# Designing a minibinder for an arsenate reductase related protein

The target is an arsenate reductase related protein of the glutaredoxin family, from Lactobacillaceae.

Target sequence: MIKMYFHAKTTAVTKAMKWLANHDAKFTARDIKKQPLTRDEILYMLSLTEEGTDDLISTRSKAYKALPASVQDMGMNELVDLLQKNPGILKNPIVVDRNKLATGFDLETIREFVPASYRKKELASFFKILNGSKNSLGVSPA

The 72-residue minibinder starts as: QRPENRLFFRLLRNLRINLYKAKKNGEDIEKVLEEFLEIAKEAFKDNPELLEEFERRARKALKFVEEEEEEE

A model of the two together, with the target as the first chain:
Amino acid sequence: MIKMYFHAKTTAVTKAMKWLANHDAKFTARDIKKQPLTRDEILYMLSLTEEGTDDLISTRSKAYKALPASVQDMGMNELVDLLQKNPGILKNPIVVDRNKLATGFDLETIREFVPASYRKKELASFFKILNGSKNSLGVSPA
Amino acid sequence: QRPENRLFFRLLRNLRINLYKAKKNGEDIEKVLEEFLEIAKEAFKDNPELLEEFERRARKALKFVEEEEEEE
């Protein structure tokens, strides 16, 4: 099950939700200001990244810029606590499914969440249209 | 971000990749776990709390990979 975590209802969140729905990708969405990330969820997300917190934190956000410089020297427990209490420093949204993670709305990363069943159904529908219409340019299946 | 935190997450990520690969190939995933635990013991020898957390997370990753086979 795809899980979407957001802390603000931005255009990126709306686009990600619509994109997943349009591609038959079932998902749940959670406002992490109202229901904070758990320790397990934070550590799991970070284990899906290439660069740890550098891949999840929005360094351009006002919330991040308001933090003291000591944030960069935090141990694991302090880091988890920071993220639970300050979801506004995270990229928005964060989309997770098993071993896949995407941040923001980026077509190159979010397309990895398209179900195989959706791709097969779309292909079959496309071939039905081509076979039923002899005025297409003769595109063949497979 | 502290270098040891970055290494912690990178090791977990690589563990998960190798667990999944080994399971797909019918290999012993517990052997993969033990190899990564040995790496972690050396990597975090000066931080026993971090090593203990790595072991907890690594064992959760093994269990997750085992269970995911039946659902997909």
């Amino acid at each position: 099950m795809i899980k979407m975590y957001f802390h603000a209802k931005t255009t990126a969140v709306t686009k990600a939700m619509k994109w997943l729905a349009n591609h038959d990708a079932k998902f749940t969405a959670r406002d992490i200001k109202k229901q904070p990330l758990t320790r397990d969820e934070i550590l799991y997300m970070l284990s899906l990244t290439e660069e740890g917190t550098d891949d999840l934190i929005s360094t351009r956000s006002k919330a991040y810029k308001a933090l003291p410089a000591s944030v960069q020297d935090m141990g694991m427990n302090e880091l988890v606590d920071l993220l639970q209490k300050n979801p506004g420093i995270l990229k928005n949204p964060i989309v997770v499914d098993r071993n896949k993670l995407a941040t923001g709305f980026d077509l190159e990363t979010i397309r990895e969440f398209v179900p195989a069943s959706y791709r097969k159904k779309e292909l079959a529908s496309f071939f039905k249209i081509l076979n039923g219409s002899k005025n297409s340019l003769g595109v063949s299946p497979a | 971000q502290r270098p040891e935190n970055r290494l912690f997450f990178r090791l977990l990520r690589n563990l998960r990749i190798n667990l999944y690969k080994a399971k797909k190939n019918g290999e012993d995933i517990e052997k993969v776990l033990e190899e990564f635990l040995e790496i972690a013991k050396e990597a975090f020898k000066d931080n026993p709390e971090l090593l203990e957390e790595f072991e907890r997370r690594a064992r959760k990753a093994l269990k997750f990979v085992e269970e995911e086979e039946e659902e997909e």

The target's site combines nonpolar L43, L46 and M76 with charged residues such as D40, E50, D73 and R98. Every structure and binding change here is a computational prediction, not an observation. Each variant is compared with the parent sequence, the best design so far. Swaps are always in the binder, and target residues are marked as such.

## Q1M/E69P

Problem: What do Q1M and E69P do in the terminal loops?

Solution: The variant ranks lower. M1 still rests against target G52 and T53, but trades glutamine's hydrogen bonds to target E51 and T53 for a backbone bond to target Q72. P69 gains a backbone bond to target R98.

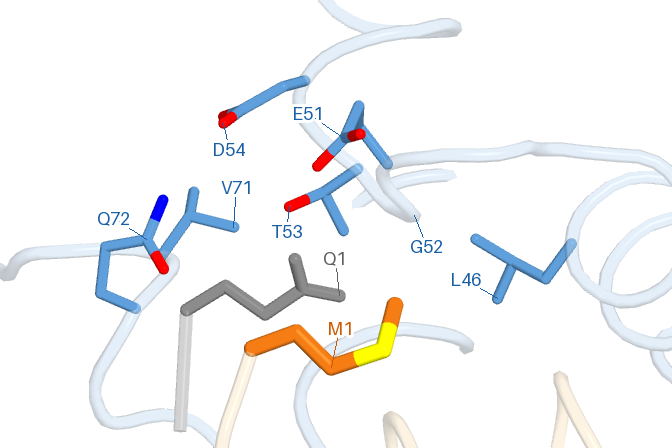
Q1M beside target E51, G52, T53 and Q72, with the old side chain gray, the new one orange and the target blue. Here and below, any dashes link polar atoms that lie close in one sampled model; the text follows the consensus of the predictions, so the two can differ.

## R2N/E53Y

Problem: How does R2N fare alongside E53Y in helix 3?

Solution: It ranks far lower, with no reliable placement. The parent's salt bridges, from R2 to target D73 and E53 to target R39, need charges that these swaps remove, which may explain the drop.

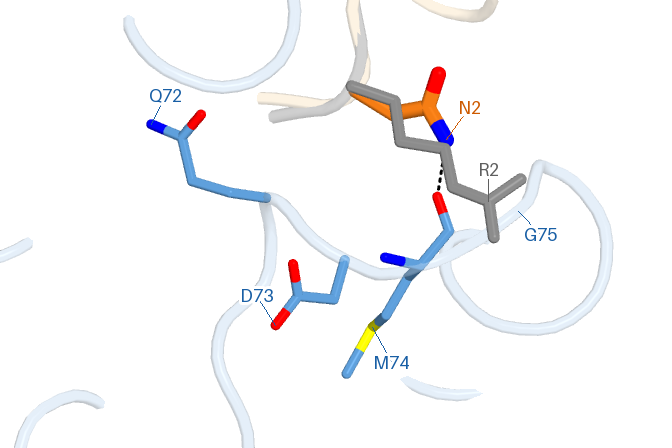
R2N beside target Q72, D73 and M74.

## R13V/R16P

Problem: What follows from R13V/R16P in helix 1?

Solution: The pair is predicted to be strongly deleterious, and the binding geometry becomes uncertain. Previously, R13 pairs with target E50, while R16 contacts target Y44, S47 and L48. Valine cannot form that salt bridge, and proline may distort the helix.

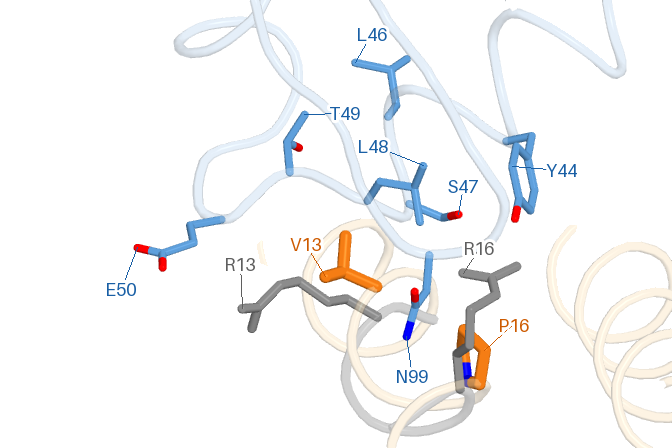
R13V/R16P overlaid on the parent's pose, near target Y44, S47 and E50.

## Q1M/R57Q

Problem: What if Q1M accompanies R57Q in helix 3?

Solution: This variant is predicted to bind more tightly and becomes the parent sequence. M1 behaves much as before. Q57 replaces a salt bridge to target D40 with a hydrogen bond and still touches target L43. Binder Y20 and K60 gain packing against target R98 and D40, respectively. Q1M has now accompanied opposite outcomes, suggesting that its partner matters.

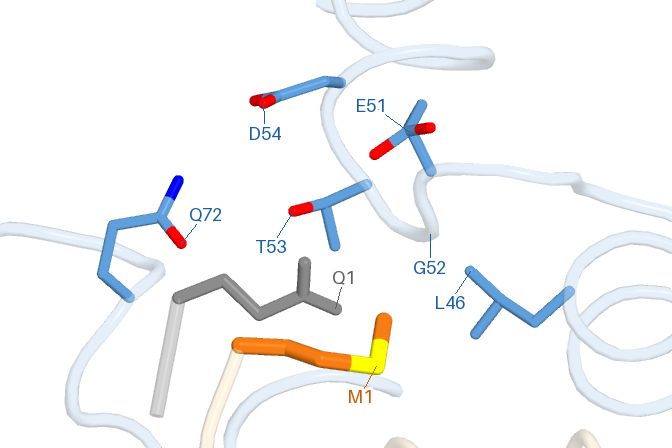
Q1M near target G52, T53 and Q72.

## N5L/F64K

Problem: How do N5L in helix 1 and F64K in helix 3 compare with the parent?

Solution: They are expected to enhance affinity, and both are kept. L5 exchanges asparagine's hydrogen bond to the backbone of target M74 for packing against target G75 and M76, a plausible nonpolar match. K64 only grazes target Y44, where F64 has no lasting contact.

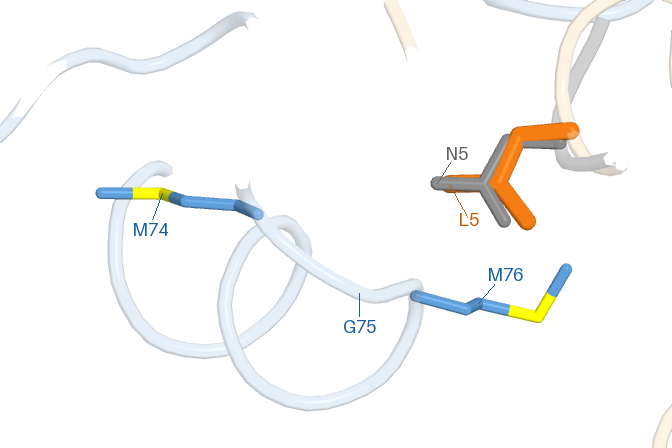
N5L beside target M74, G75 and M76.

## R2K/Q57K

Problem: What does lysine do in R2K/Q57K?

Solution: Predicted binding is much weaker. K2 still lies against target D73 and M74 but lacks arginine's hydrogen bond to the former's backbone. K57 forms a salt bridge with target D40, while binder F9 loses target M76. Positive charge alone may not replace R2.

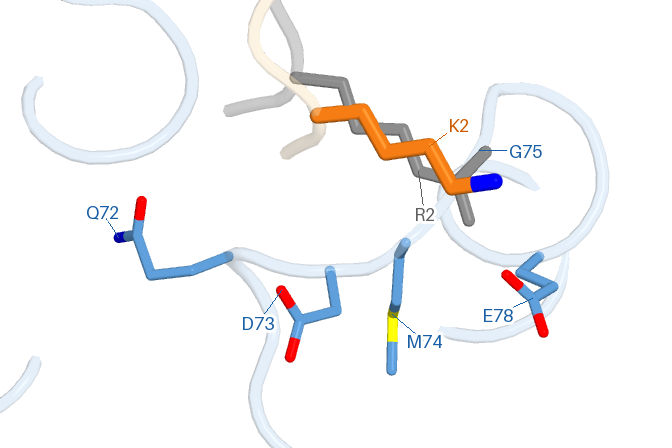
R2K beside target Q72, D73 and M74.

## M1A/R16K

Problem: Where does M1A/R16K rank?

Solution: It ranks far lower. K16 preserves arginine's contacts with target Y44 and S47. A1 bonds to the backbone of target V71 but gives up packing against target G52 and T53, and binder F9 again loses target M76. Reduced packing is a plausible cause.

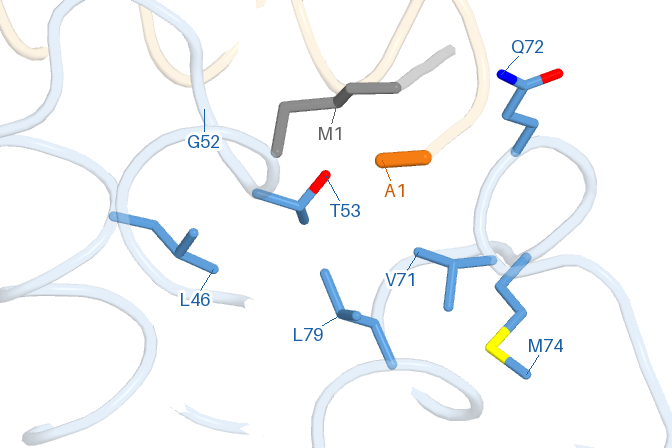
M1A near target G52, T53 and V71.

## R16L/E53M

Problem: What comes of replacing two charges with nonpolar groups in R16L/E53M?

Solution: The change is predicted to be neutral, so the parent stays. L16 keeps target Y44 but loses the hydrogen bond to target S47. M53 keeps target M76 but loses target R39 and L43. Those polar interactions appear dispensable here.

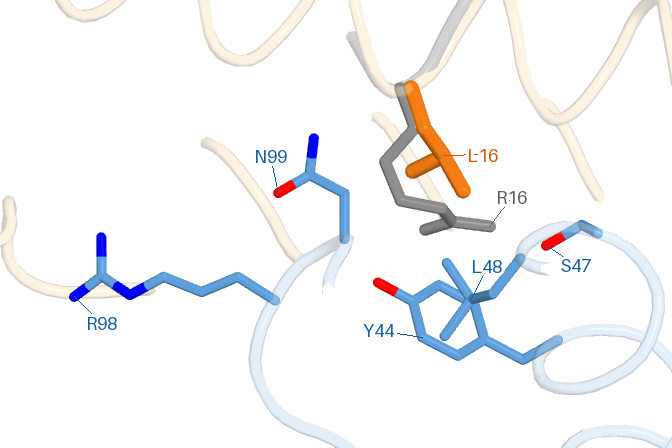
R16L near target Y44, S47 and L48.

## M1A/R2S

Problem: How does shrinking the first two side chains, M1A/R2S, affect the design?

Solution: It is expected to reduce affinity. Both residues form backbone hydrogen bonds, but their packing against target G52, T53, D73 and M74 disappears. Backbone pairing seems insufficient compensation.

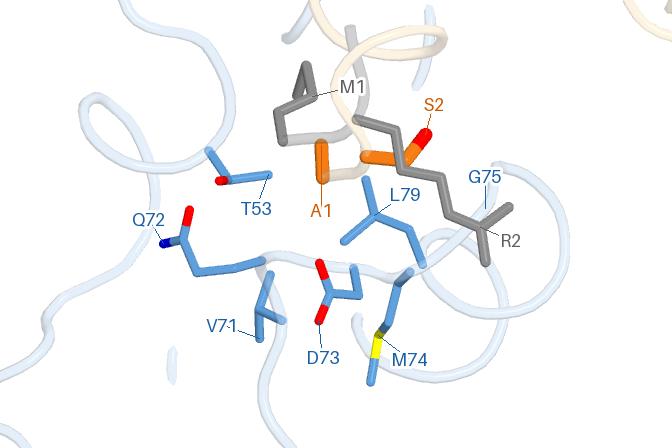
M1A/R2S near target V71, Q72, D73 and M74.

## F9L/Q57F

Problem: What happens with F9L in helix 1, combined with Q57F?

Solution: The variant is predicted to bind much more weakly. L9 retains target L46 and S47 but misses target L43 and M76, suggesting that the larger ring spans this patch better. F57 touches target D40 and L43 without glutamine's hydrogen bond. Either swap could be responsible.

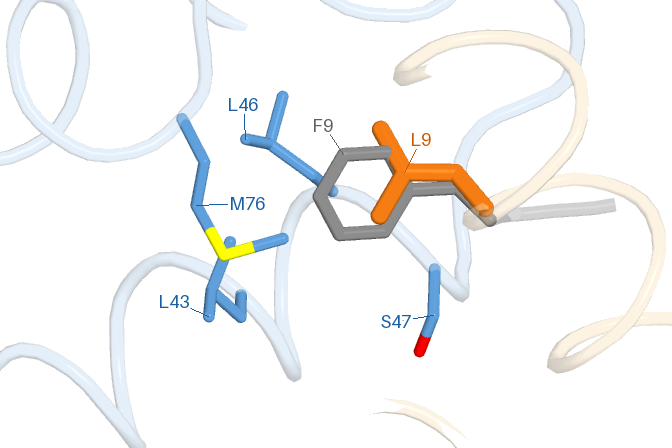
F9L among target L43, L46, S47 and M76.

## R16I/E53L

Problem: How does another nonpolar pair, R16I/E53L, perform?

Solution: It is predicted to be beneficial and gives the new parent sequence. I16 drops the bond to target S47 but reaches target L48 and N99 as well as Y44. L53, like M53 earlier, touches only target M76. Because L16 reaches only target Y44, isoleucine's shape may make the difference, though neither swap is tested alone.

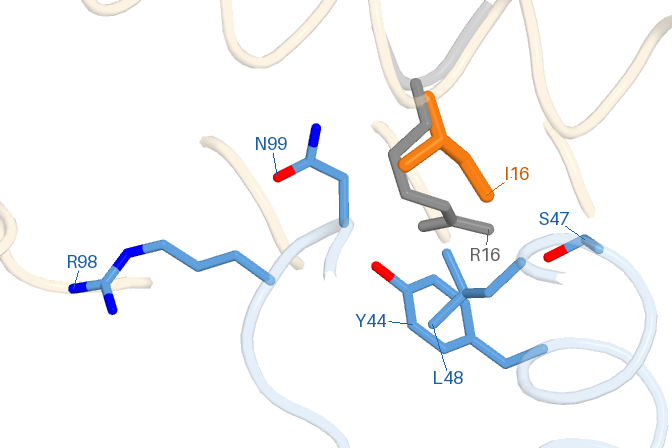
R16I near target Y44, L48 and N99.

## F9M/Q57R

Problem: What is the effect of F9M/Q57R?

Solution: The variant ranks far lower and cannot be placed reliably. Flexible methionine may poorly replace a ring that covers target L43, L46, S47 and M76. However, Q57R also removes the glutamine bonded to target D40, so the cause is unresolved.

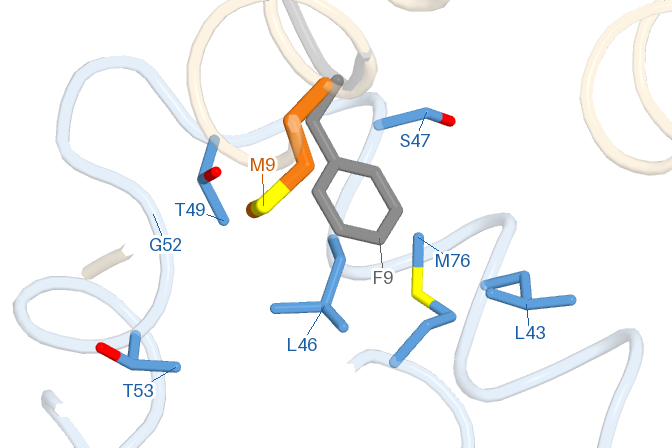
F9M overlaid on the parent's pose, among target L43, L46, S47 and M76.

## L12S/Y20V

Problem: How does helix 1 respond to L12S/Y20V?

Solution: The swaps are predicted to be deleterious. S12 still touches target S47, while V20 keeps target N99 but loses target R98. Smaller side chains probably cover this surface less fully.

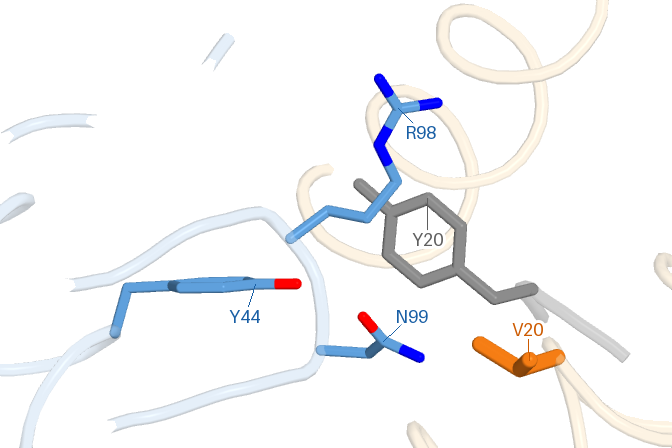
Y20V near target Y44, R98 and N99.

## L5V/L53Y

Problem: What does exchanging two leucines, L5V/L53Y, do?

Solution: Predicted affinity falls. V5 retains target G75 and M76, and Y53 adds hydrogen bonds to target R39 and N77 plus packing against target L43. The contacts do not explain the decline, although valine's low helix propensity might contribute.

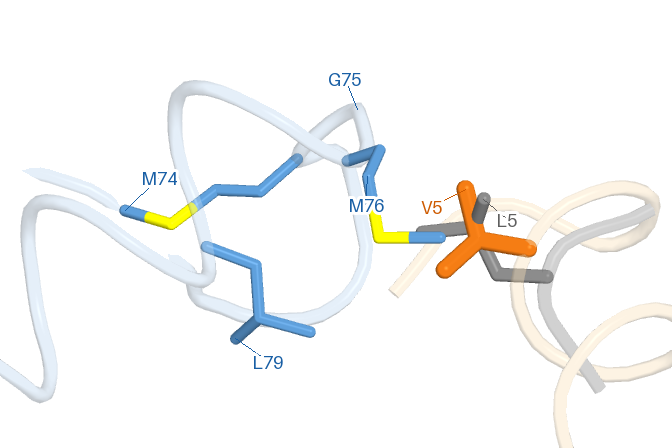
L5V beside target G75 and M76.

## K21E/E72Q

Problem: Do K21E in helix 1 and E72Q in the tail alter the ranking?

Solution: The ranking is essentially unchanged, and the parent stays. Neither residue at position 21 steadily contacts the target. Q72, like E72, only brushes target A116, and now also target S117.

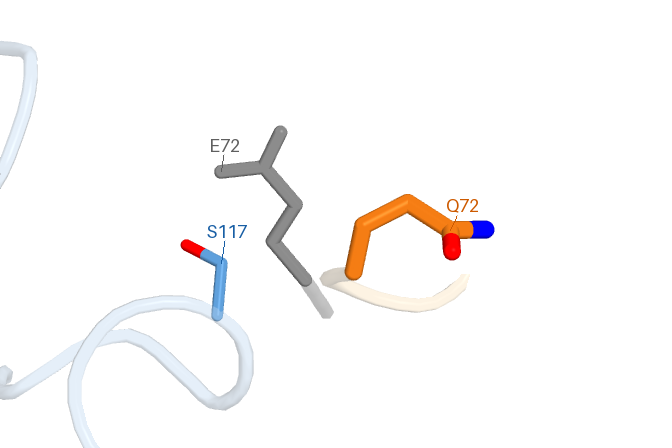
E72Q near target S117.

## R2Y/E69D

Problem: How do the loop swaps R2Y/E69D fare?

Solution: They are expected to reduce affinity sharply. Y2 stays against target D73 but loses the hydrogen bond to its backbone and the contact with target M74. D69 loses the backbone bond to target R98. Both losses may matter.

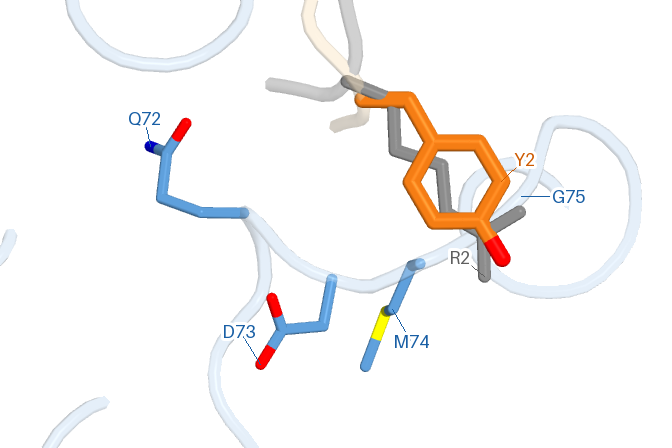
R2Y beside target Q72, D73 and M74.

## R2G/E69Y

Problem: What about R2G/E69Y at the same positions?

Solution: This pair is predicted to be strongly deleterious. Lacking a side chain, G2 keeps only the backbone bond to target Q72, while Y69 lets go of target R98. Both ends seem less well anchored.

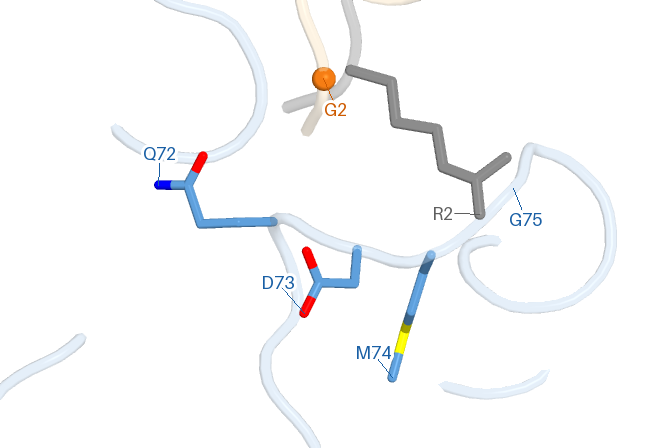
R2G beside target Q72, D73 and M74.

## What this target wants

The best design carries Q1M/N5L/R16I/E53L/R57Q/F64K and ranks far higher than the start, with a confidently predicted interface.

Final sequence: MRPELRLFFRLLRNLIINLYKAKKNGEDIEKVLEEFLEIAKEAFKDNPELLELFERQARKALKKVEEEEEEE

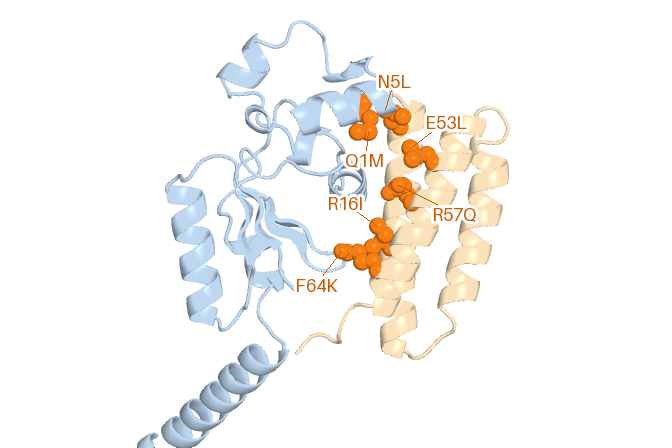
The final complex, with the target pale blue, the binder pale orange and side chains that differ from the start as orange spheres.

The predictions favor a nonpolar center, with binder L5, F8, F9, L50 and L53 gathered around target M76 and the ring of F9 also covering target L43, L46 and S47. Branched I16 and aromatic Y20 extend the packing toward target Y44, L48, R98 and N99. At the N-terminus, they favor methionine over alanine, followed by an arginine that both packs against target D73 and bonds to its backbone. Neutral, polar Q57 and positive K60 suit target D40.

Because all swaps come in pairs, these preferences are inferences. With that caution, the predictions argue against replacing R2 or F9, shrinking binder positions 1, 5, 12 or 20, or putting proline into helix 1.